User: The target is a bacterial DUF3024 domain-containing protein.

Target sequence: MLHQVNLSFKIRGNSVTIFENRAPWHEGIKERTSMKIAQFRYDEKSGKWRLHYPDRNERWHEYWDMEPTKRIGKILAEIDDDPTGIFWG

Starting nanobody, numbered sequentially: QVQLQESGGGLEQAGDSLRLSCAASGLTVGNSRMGWFRQAPGKEREFVAYISAGGGYTYYTNSVKGRFTISRDNAKNTVYLQMNSLKPEDTAVYYCARLSNLALTIGVSSVKYWGQGTQVTVSS

Co-folded model of the target and the binder:
Amino acid sequence: MLHQVNLSFKIRGNSVTIFENRAPWHEGIKERTSMKIAQFRYDEKSGKWRLHYPDRNERWHEYWDMEPTKRIGKILAEIDDDPTGIFWG
Amino acid sequence: QVQLQESGGGLEQAGDSLRLSCAASGLTVGNSRMGWFRQAPGKEREFVAYISAGGGYTYYTNSVKGRFTISRDNAKNTVYLQMNSLKPEDTAVYYCARLSNLALTIGVSSVKYWGQGTQVTVSS
């Protein structure tokens, strides 16, 4: 049996946001809480994607440990490996 | 370089308990999806247990629910599998695994790094 669903992403304009769905179960709460994990934004002028991370107040900041890139695969690898611990730590 | 080193395997009798350890280097257990898999003789490698990157969620294959517990110690960078009420059917090589944090399903296809394996043999 495959267990699915603790990761989701949403596209809004030129940005892609990755969420992790978590629930501390609370009485009366029907939907799970989504935590912001990462966001990457497309800059039309440069043609490159920029990775962002959320602070504790859910504000986005540029991830300076990686240069902007045209390749989404590089962004996904950085989020997955998380060498700084900023996305999953 | 990522290394996962399992230990604690051995020969046990049915009904006994055994704890496996997986020491990690080159990755941080506390920000990684981690799991245990096993491969019995003549069978394909199968999922056993999973712990989420934040540690708040665990999941087990049906045949081990209630008997096995995955846990971790972030300070020691180590993942554990506590195996209680062992059965001969639990006989297998057990592999520690780091799963992709971005995988949508939990299974062999989502594993990014494998350990070397440790043999667990359960006799009646």
């Amino acid at each position: 049996m495959l267990h699915q669903v603790n990761l989701s992403f949403k596209i809004r304009g030129n940005s892609v946001t990755i969420f992790e769905n978590r629930a501390p179960w609370h009485e009366g709460i029907k939907e799970r809480t989504s935590m912001k994990i990462a966001q990457f934004r497309y800059d039309e002028k440069s043609g490159k994607w920029r990775l962002h991370y959320p602070d504790r107040n859910e504000r986005w900041h540029e991830y300076w440990d990686m240069e902007p890139t045209k390749r989404i695969g590089k962004i996904l690898a950085e989020i997955d490996d998380d060498p700084t611990g900023i996305f999953w730590g | 370089q990522v290394q996962l080193q399992e230990s604690g395997g051995g020969l046990e009798q049915a009904g006994d308990s055994l704890r496996l350890s997986c020491a990690a280097s080159g990755l941080t257990v506390g920000n990684s999806r981690m799991g245990w898999f096993r491969q019995a003789p003549g069978k394909e490698r199968e999922f056993v247990a999973y712990i989420s990157a934040g540690g708040g969620y665990t999941y087990y294959t049906n045949s081990v629910k209630g008997r096995f517990t995955i846990s971790r110690d972030n300070a020691k960078n180590t993942v554990y599998l506590q195996m209680n009420s062992l059965k001969p059917e639990d006989t297998a090589v057990y592999y520690c695994a780091r799963l992709s944090n971005l995988a949508l399903t939990i299974g062999v296809s989502s594993v990014k790094y494998w350990g070397q394996g440790t043999q667990v043999t359960v006799s009646s």

Advisor: All structures and binding effects here are computed predictions, with no experimental measurements behind them.

User: What does N101G do to the starting binder?

Advisor: Asn101, in CDR3, hydrogen-bonds with target Asp80 and rests against target Trp88. Glycine is predicted to weaken binding greatly, so the starting design remains the parent. No reliable bound arrangement emerges, probably because glycine removes the side-chain contacts and loosens the loop.

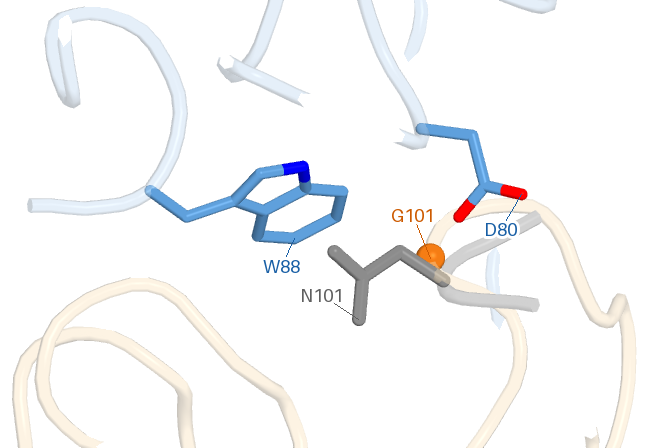
N101G beside target Asp80 and Trp88, with the old side chain in gray, the new residue in orange and target residues in blue. These views use one predicted model apiece and draw its polar contacts as dashes; only those that persist from model to model count as bonds in the text.

User: What about L102V+I106T?

Advisor: In CDR3, Leu102 lies against target Leu7, Leu76 and Asp80, while Ile106 touches target His3. The pair ranks far lower and is discarded. The binder cannot be placed with confidence. Both edits reduce nonpolar surface, a plausible cause, but this step cannot separate them.

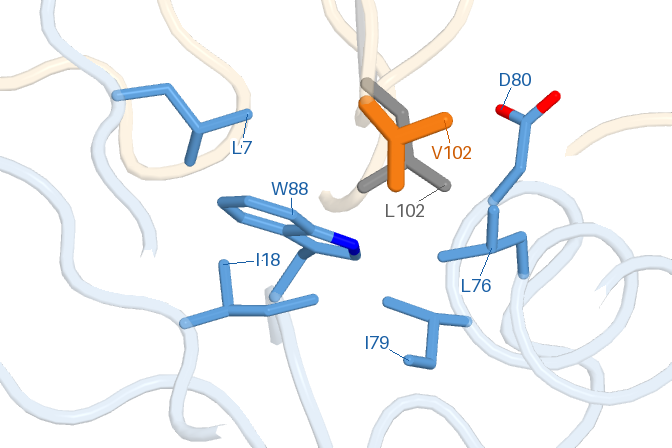
L102V with target Leu7, Leu76, Ile79 and Asp80.

User: How does Y59Q fare?

Advisor: Tyr59, in CDR2, leans on target His3. Predicted binding is essentially unchanged, and the parent stays. Glutamine keeps that contact and hydrogen-bonds to target His3 and the Gln4 backbone, while binder Phe47 also reaches His3. These gains may merely offset the lost aromatic ring.

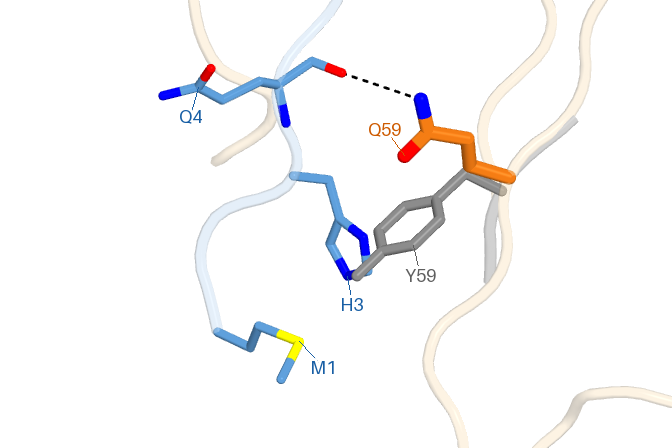
Y59Q with target Met1, His3 and Gln4.

User: And S100A?

Advisor: Ser100, in CDR3, hydrogen-bonds to target Asp80. The modelled interaction gets weaker, so serine stays. Alanine only grazes Asp80, which gains a bond from the binder's Leu102 backbone, and binder Tyr59 and Ile106 now meet target Leu2. The rearrangement apparently cannot replace a hydroxyl suited to the acidic side chain.

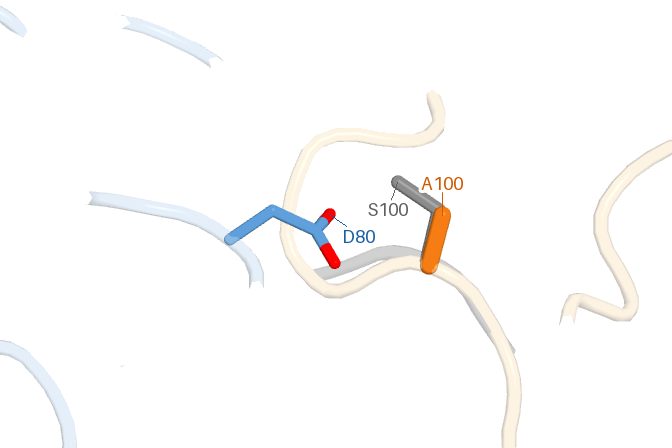
S100A with target Asp80.

User: What happens with I106T alone?

Advisor: Ile106 sits against target His3 in the parent. The variant ranks about level and is not adopted. Threonine just brushes target Leu2, so the isoleucine contact seems dispensable. This points to L102V as the likely source of the earlier pair's drop, perhaps because valine is too short for the target's hydrophobic patch.

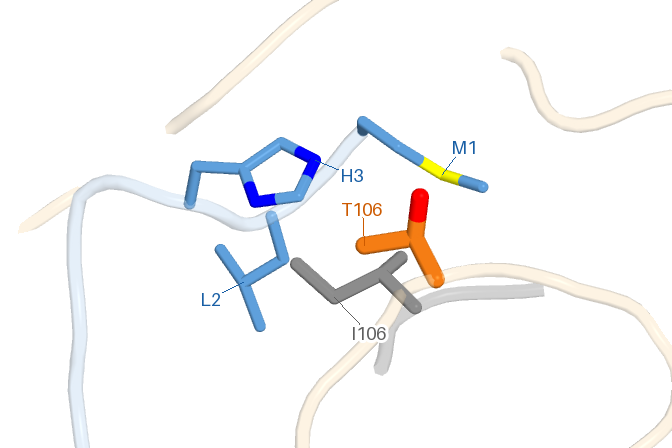
I106T with target Met1, Leu2 and His3.

User: What does Y59R do?

Advisor: This again replaces the tyrosine resting on target His3. The result is expected to be a weaker binder and is set aside. Arginine loses His3 and scarcely reaches target Gln4. Since glutamine keeps His3 and is tolerated, that contact may matter more than the ring itself.

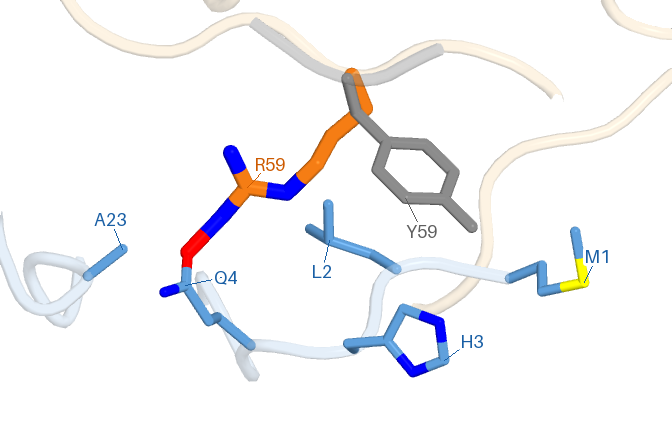
Y59R with target Leu2, His3 and Gln4.

User: How about L102H?

Advisor: Leu102 contacts target Leu7, Leu76 and Asp80. With histidine the design ranks far lower, so leucine stays. No dependable complex is predicted. A rigid, polar ring probably suits this largely oily patch poorly, which fits the suspicion that leucine's shape and hydrophobicity both count.

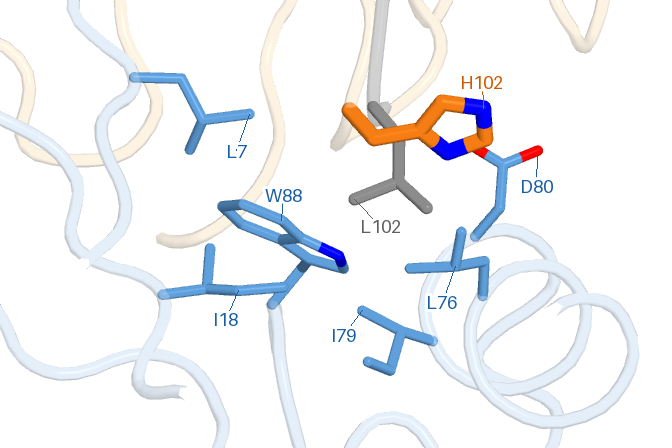
L102H with target Leu7, Leu76, Ile79 and Asp80.

User: What comes of Y50W?

Advisor: Tyr50, in CDR2, has no consistent contact with the target. The modelled interaction gets much stronger, and this design becomes the parent. Tryptophan hydrogen-bonds to target His3 and lies against both His3 and Val5, while binder Leu102 gains target Ile79. The larger indole probably spans a gap that tyrosine leaves, offering both nonpolar surface and a hydrogen-bond donor.

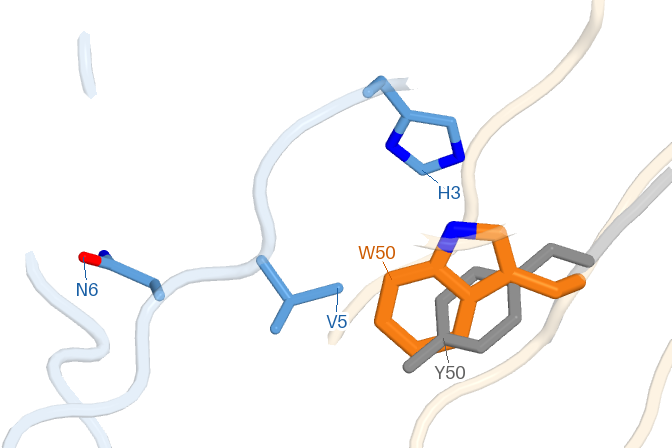
Y50W with target His3, Val5 and Asn6.

User: On that parent, what does N31L+R98P do?

Advisor: Asn31, in CDR1, hydrogen-bonds to target Asp82 and touches target Gly85 and Trp88. Arg98, in CDR3, forms a salt bridge with target Asp80 and bonds to its backbone. Together the edits are predicted to weaken binding sharply, and neither is kept. Leucine retains Gly85 and Trp88 but loses Asp82, and proline makes no lasting contact. Losing polar partners for both aspartates is a likely cause, and proline may also distort the loop's base.

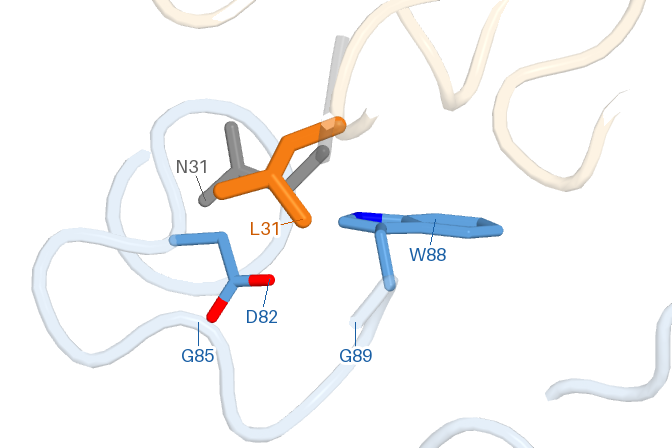
N31L with target Asp82, Gly85 and Trp88.

User: And N31S+W50Y?

Advisor: Binder Asn31 meets target Asp82, Gly85 and Trp88, and binder Trp50 meets target His3 and Val5. This step ranks far lower, leaving the parent in place. Serine keeps only Trp88, tyrosine disengages, and CDR3 loses packing against target Ile79 and Leu7. Undoing Y50W could explain the drop by itself, so serine's share is unknown.

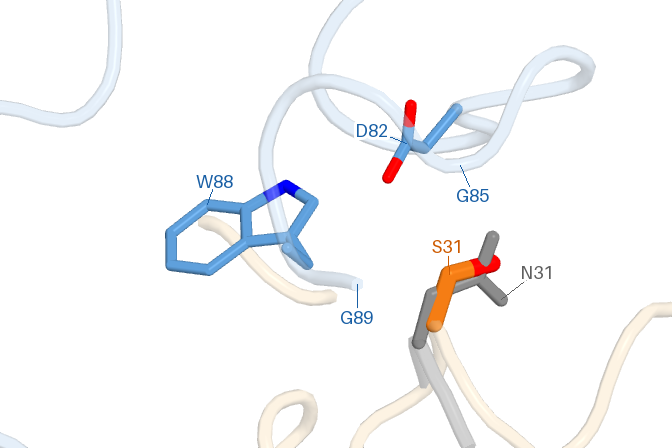
N31S with target Asp82, Gly85 and Trp88.

User: What about N101S+G107P?

Advisor: In CDR3, Asn101 bonds with target Asp80 and touches target Trp88, while Gly107 skims target Met1 and Leu2. The modelled interaction gets much weaker, and the pair is dropped. Serine keeps Trp88 and its own backbone's bond to Asp80, but loses the bond to Asp80's backbone. Proline finds no stable partner, and CDR1 loses contacts with target Asp82 and Val5. Serine may be too short, or proline may strain the loop.

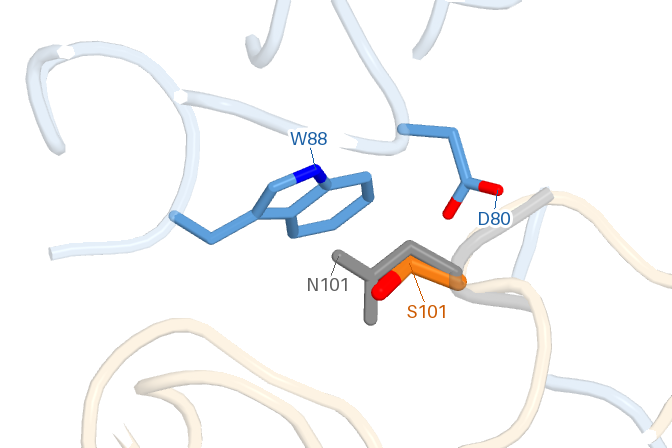
N101S with target Asp80 and Trp88.

User: How does L104M compare?

Advisor: Leu104, in CDR3, pairs backbone to backbone with target Val5 and touches target Leu7. Predicted binding holds steady, so the parent stays. Methionine preserves both contacts, though binder Leu102 loses target Ile79. A similarly sized nonpolar side chain seems sufficient here.

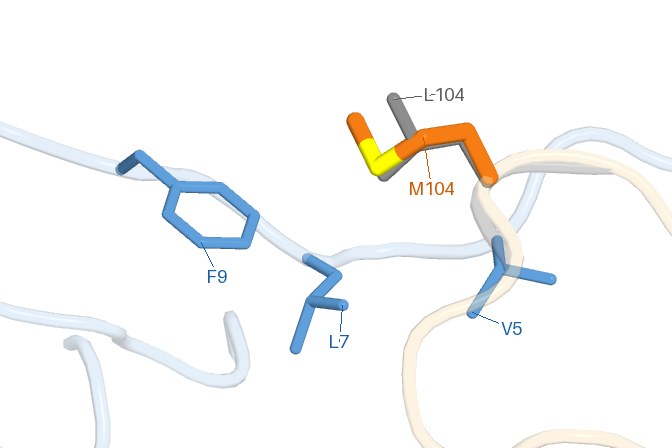
L104M with target Val5, Leu7 and Phe9.

User: What does R33H+Y57S do?

Advisor: Arg33, in CDR1, touches target Val5. Tyr57, in CDR2, lies against target Arg22 and bonds to the backbone of target Ala23. The design ranks about the same and is not carried forward. Neither new residue holds a contact, and some packing elsewhere disappears, including binder Trp50 on Val5. The contacts do not explain why this costs so little.

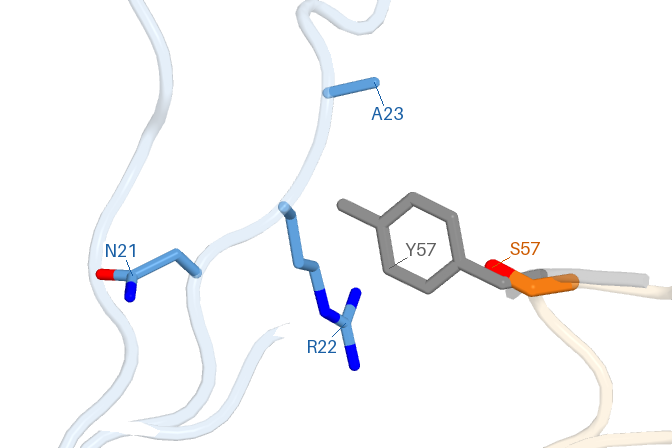
Y57S with target Asn21, Arg22 and Ala23.

User: And N31H?

Advisor: Binder Asn31 bonds to the side chain and backbone of target Asp82 and touches target Gly85 and Trp88. The variant is expected to be a comparable binder, and asparagine stays. Histidine keeps the backbone bond and packing with Asp82 and Gly85, which may be enough at this position.

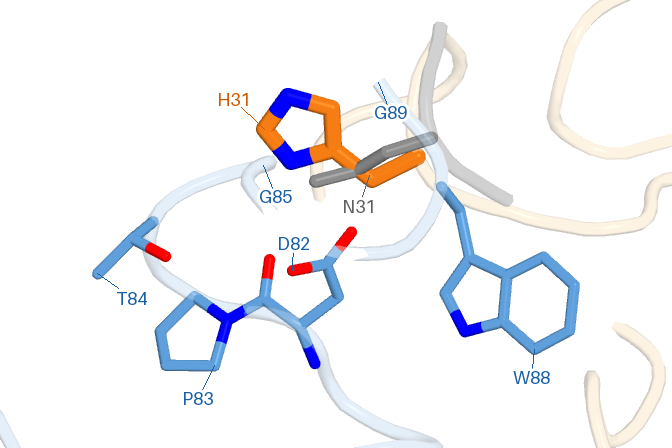
N31H with target Asp82, Gly85 and Trp88.

User: What happens with S100R+L102Y?

Advisor: Binder Ser100 bonds to target Asp80, and in this parent Leu102 nestles among target Leu76, Ile79, Asp80 and Trp88. The pair is predicted to weaken binding severely and is rejected. No trustworthy placement is found. Both replacements are bulkier, so crowding may outweigh any attraction between arginine and Asp80, though neither edit can be blamed alone.

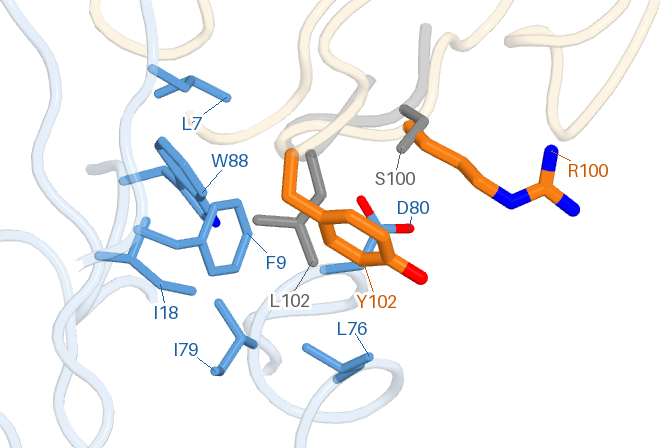
S100R+L102Y with target Leu76, Ile79, Asp80 and Trp88.

User: How about A53V?

Advisor: Ala53, in CDR2, rests on target Trp88. Valine ranks lower, so alanine stays. The Trp88 contact survives and new ones form with target Gln4, Asn6 and Ile18, but binder Asn31 loses its hold on target Asp82. The branched side chain may nudge neighbouring CDR1 out of position.

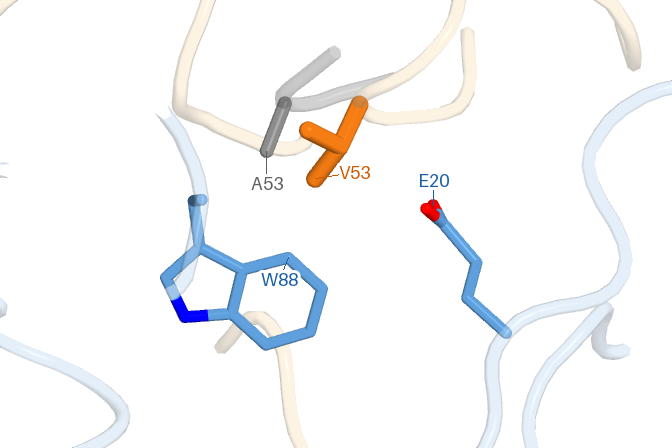
A53V with target Glu20 and Trp88.

User: What does G55R+Y57D do?

Advisor: In CDR2, Gly55 has no regular target partner, while Tyr57 contacts target Arg22 and the Ala23 backbone. The pair is predicted to strengthen binding and gives the new parent. Binder Arg55 now lies against Arg22 despite their like charges, and Asp57 makes no persistent target contact. Arginines can stack, and the aspartate might soften their repulsion, but the contacts do not clearly explain the gain or assign it to either edit.

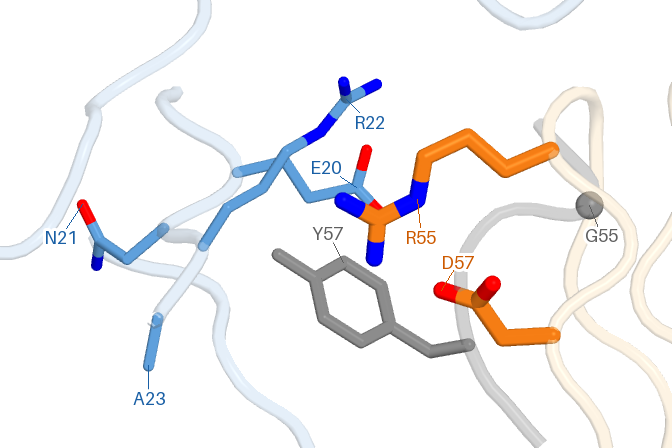
G55R+Y57D with target Glu20, Arg22 and Ala23.

User: Which design ranks highest overall, and what does this target want from a binder?

Advisor: The best design carries Y50W+G55R+Y57D: QVQLQESGGGLEQAGDSLRLSCAASGLTVGNSRMGWFRQAPGKEREFVAWISAGRGDTYYTNSVKGRFTISRDNAKNTVYLQMNSLKPEDTAVYYCARLSNLALTIGVSSVKYWGQGTQVTVSS

It is expected to be a much stronger binder than the start, with moderate confidence in its predicted interface.

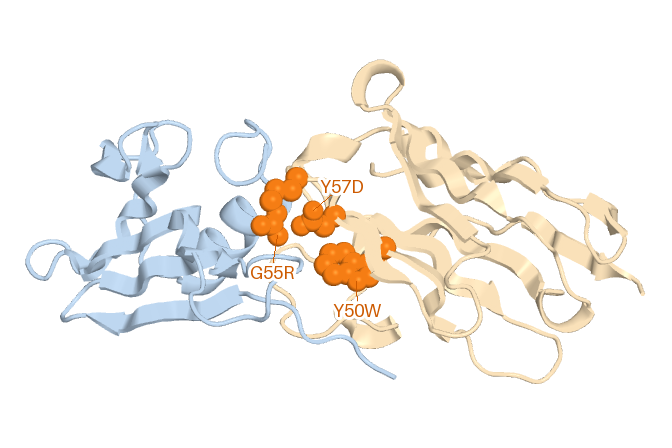
The whole final complex, with the target pale blue, the binder pale orange and side chains that differ from the start as orange spheres.

The predictions favor a CDR3 that surrounds target Asp80 with complementary partners: positive charges at Arg98 and Lys112, a small hydroxyl at Ser100 and an amide at Asn101. Single edits support Ser100 and Asn101, whereas Arg98 changes only in a pair and Lys112 is never varied. They also favor leucine at binder position 102, against target Leu76, Ile79 and Trp88, and leucine or methionine at 104, against target Leu7.

Outside CDR3, the clearest predicted gain is tryptophan at binder position 50, beside target His3 and Val5. Alanine suits position 53, tyrosine or glutamine suits 59, and asparagine or histidine suits 31, although Asn31 is not among the final design's contacts. Binder Arg55 and Asp57 are favored as a pair, while positions 33 and 106 appear tolerant.

The predictions argue against trimming the binder's polar side chains at 100 and 101, adding bulk at 53, putting arginine at 59 or returning to tyrosine at 50. They also disfavor histidine at 102 and, less certainly, valine or tyrosine there and proline in CDR3.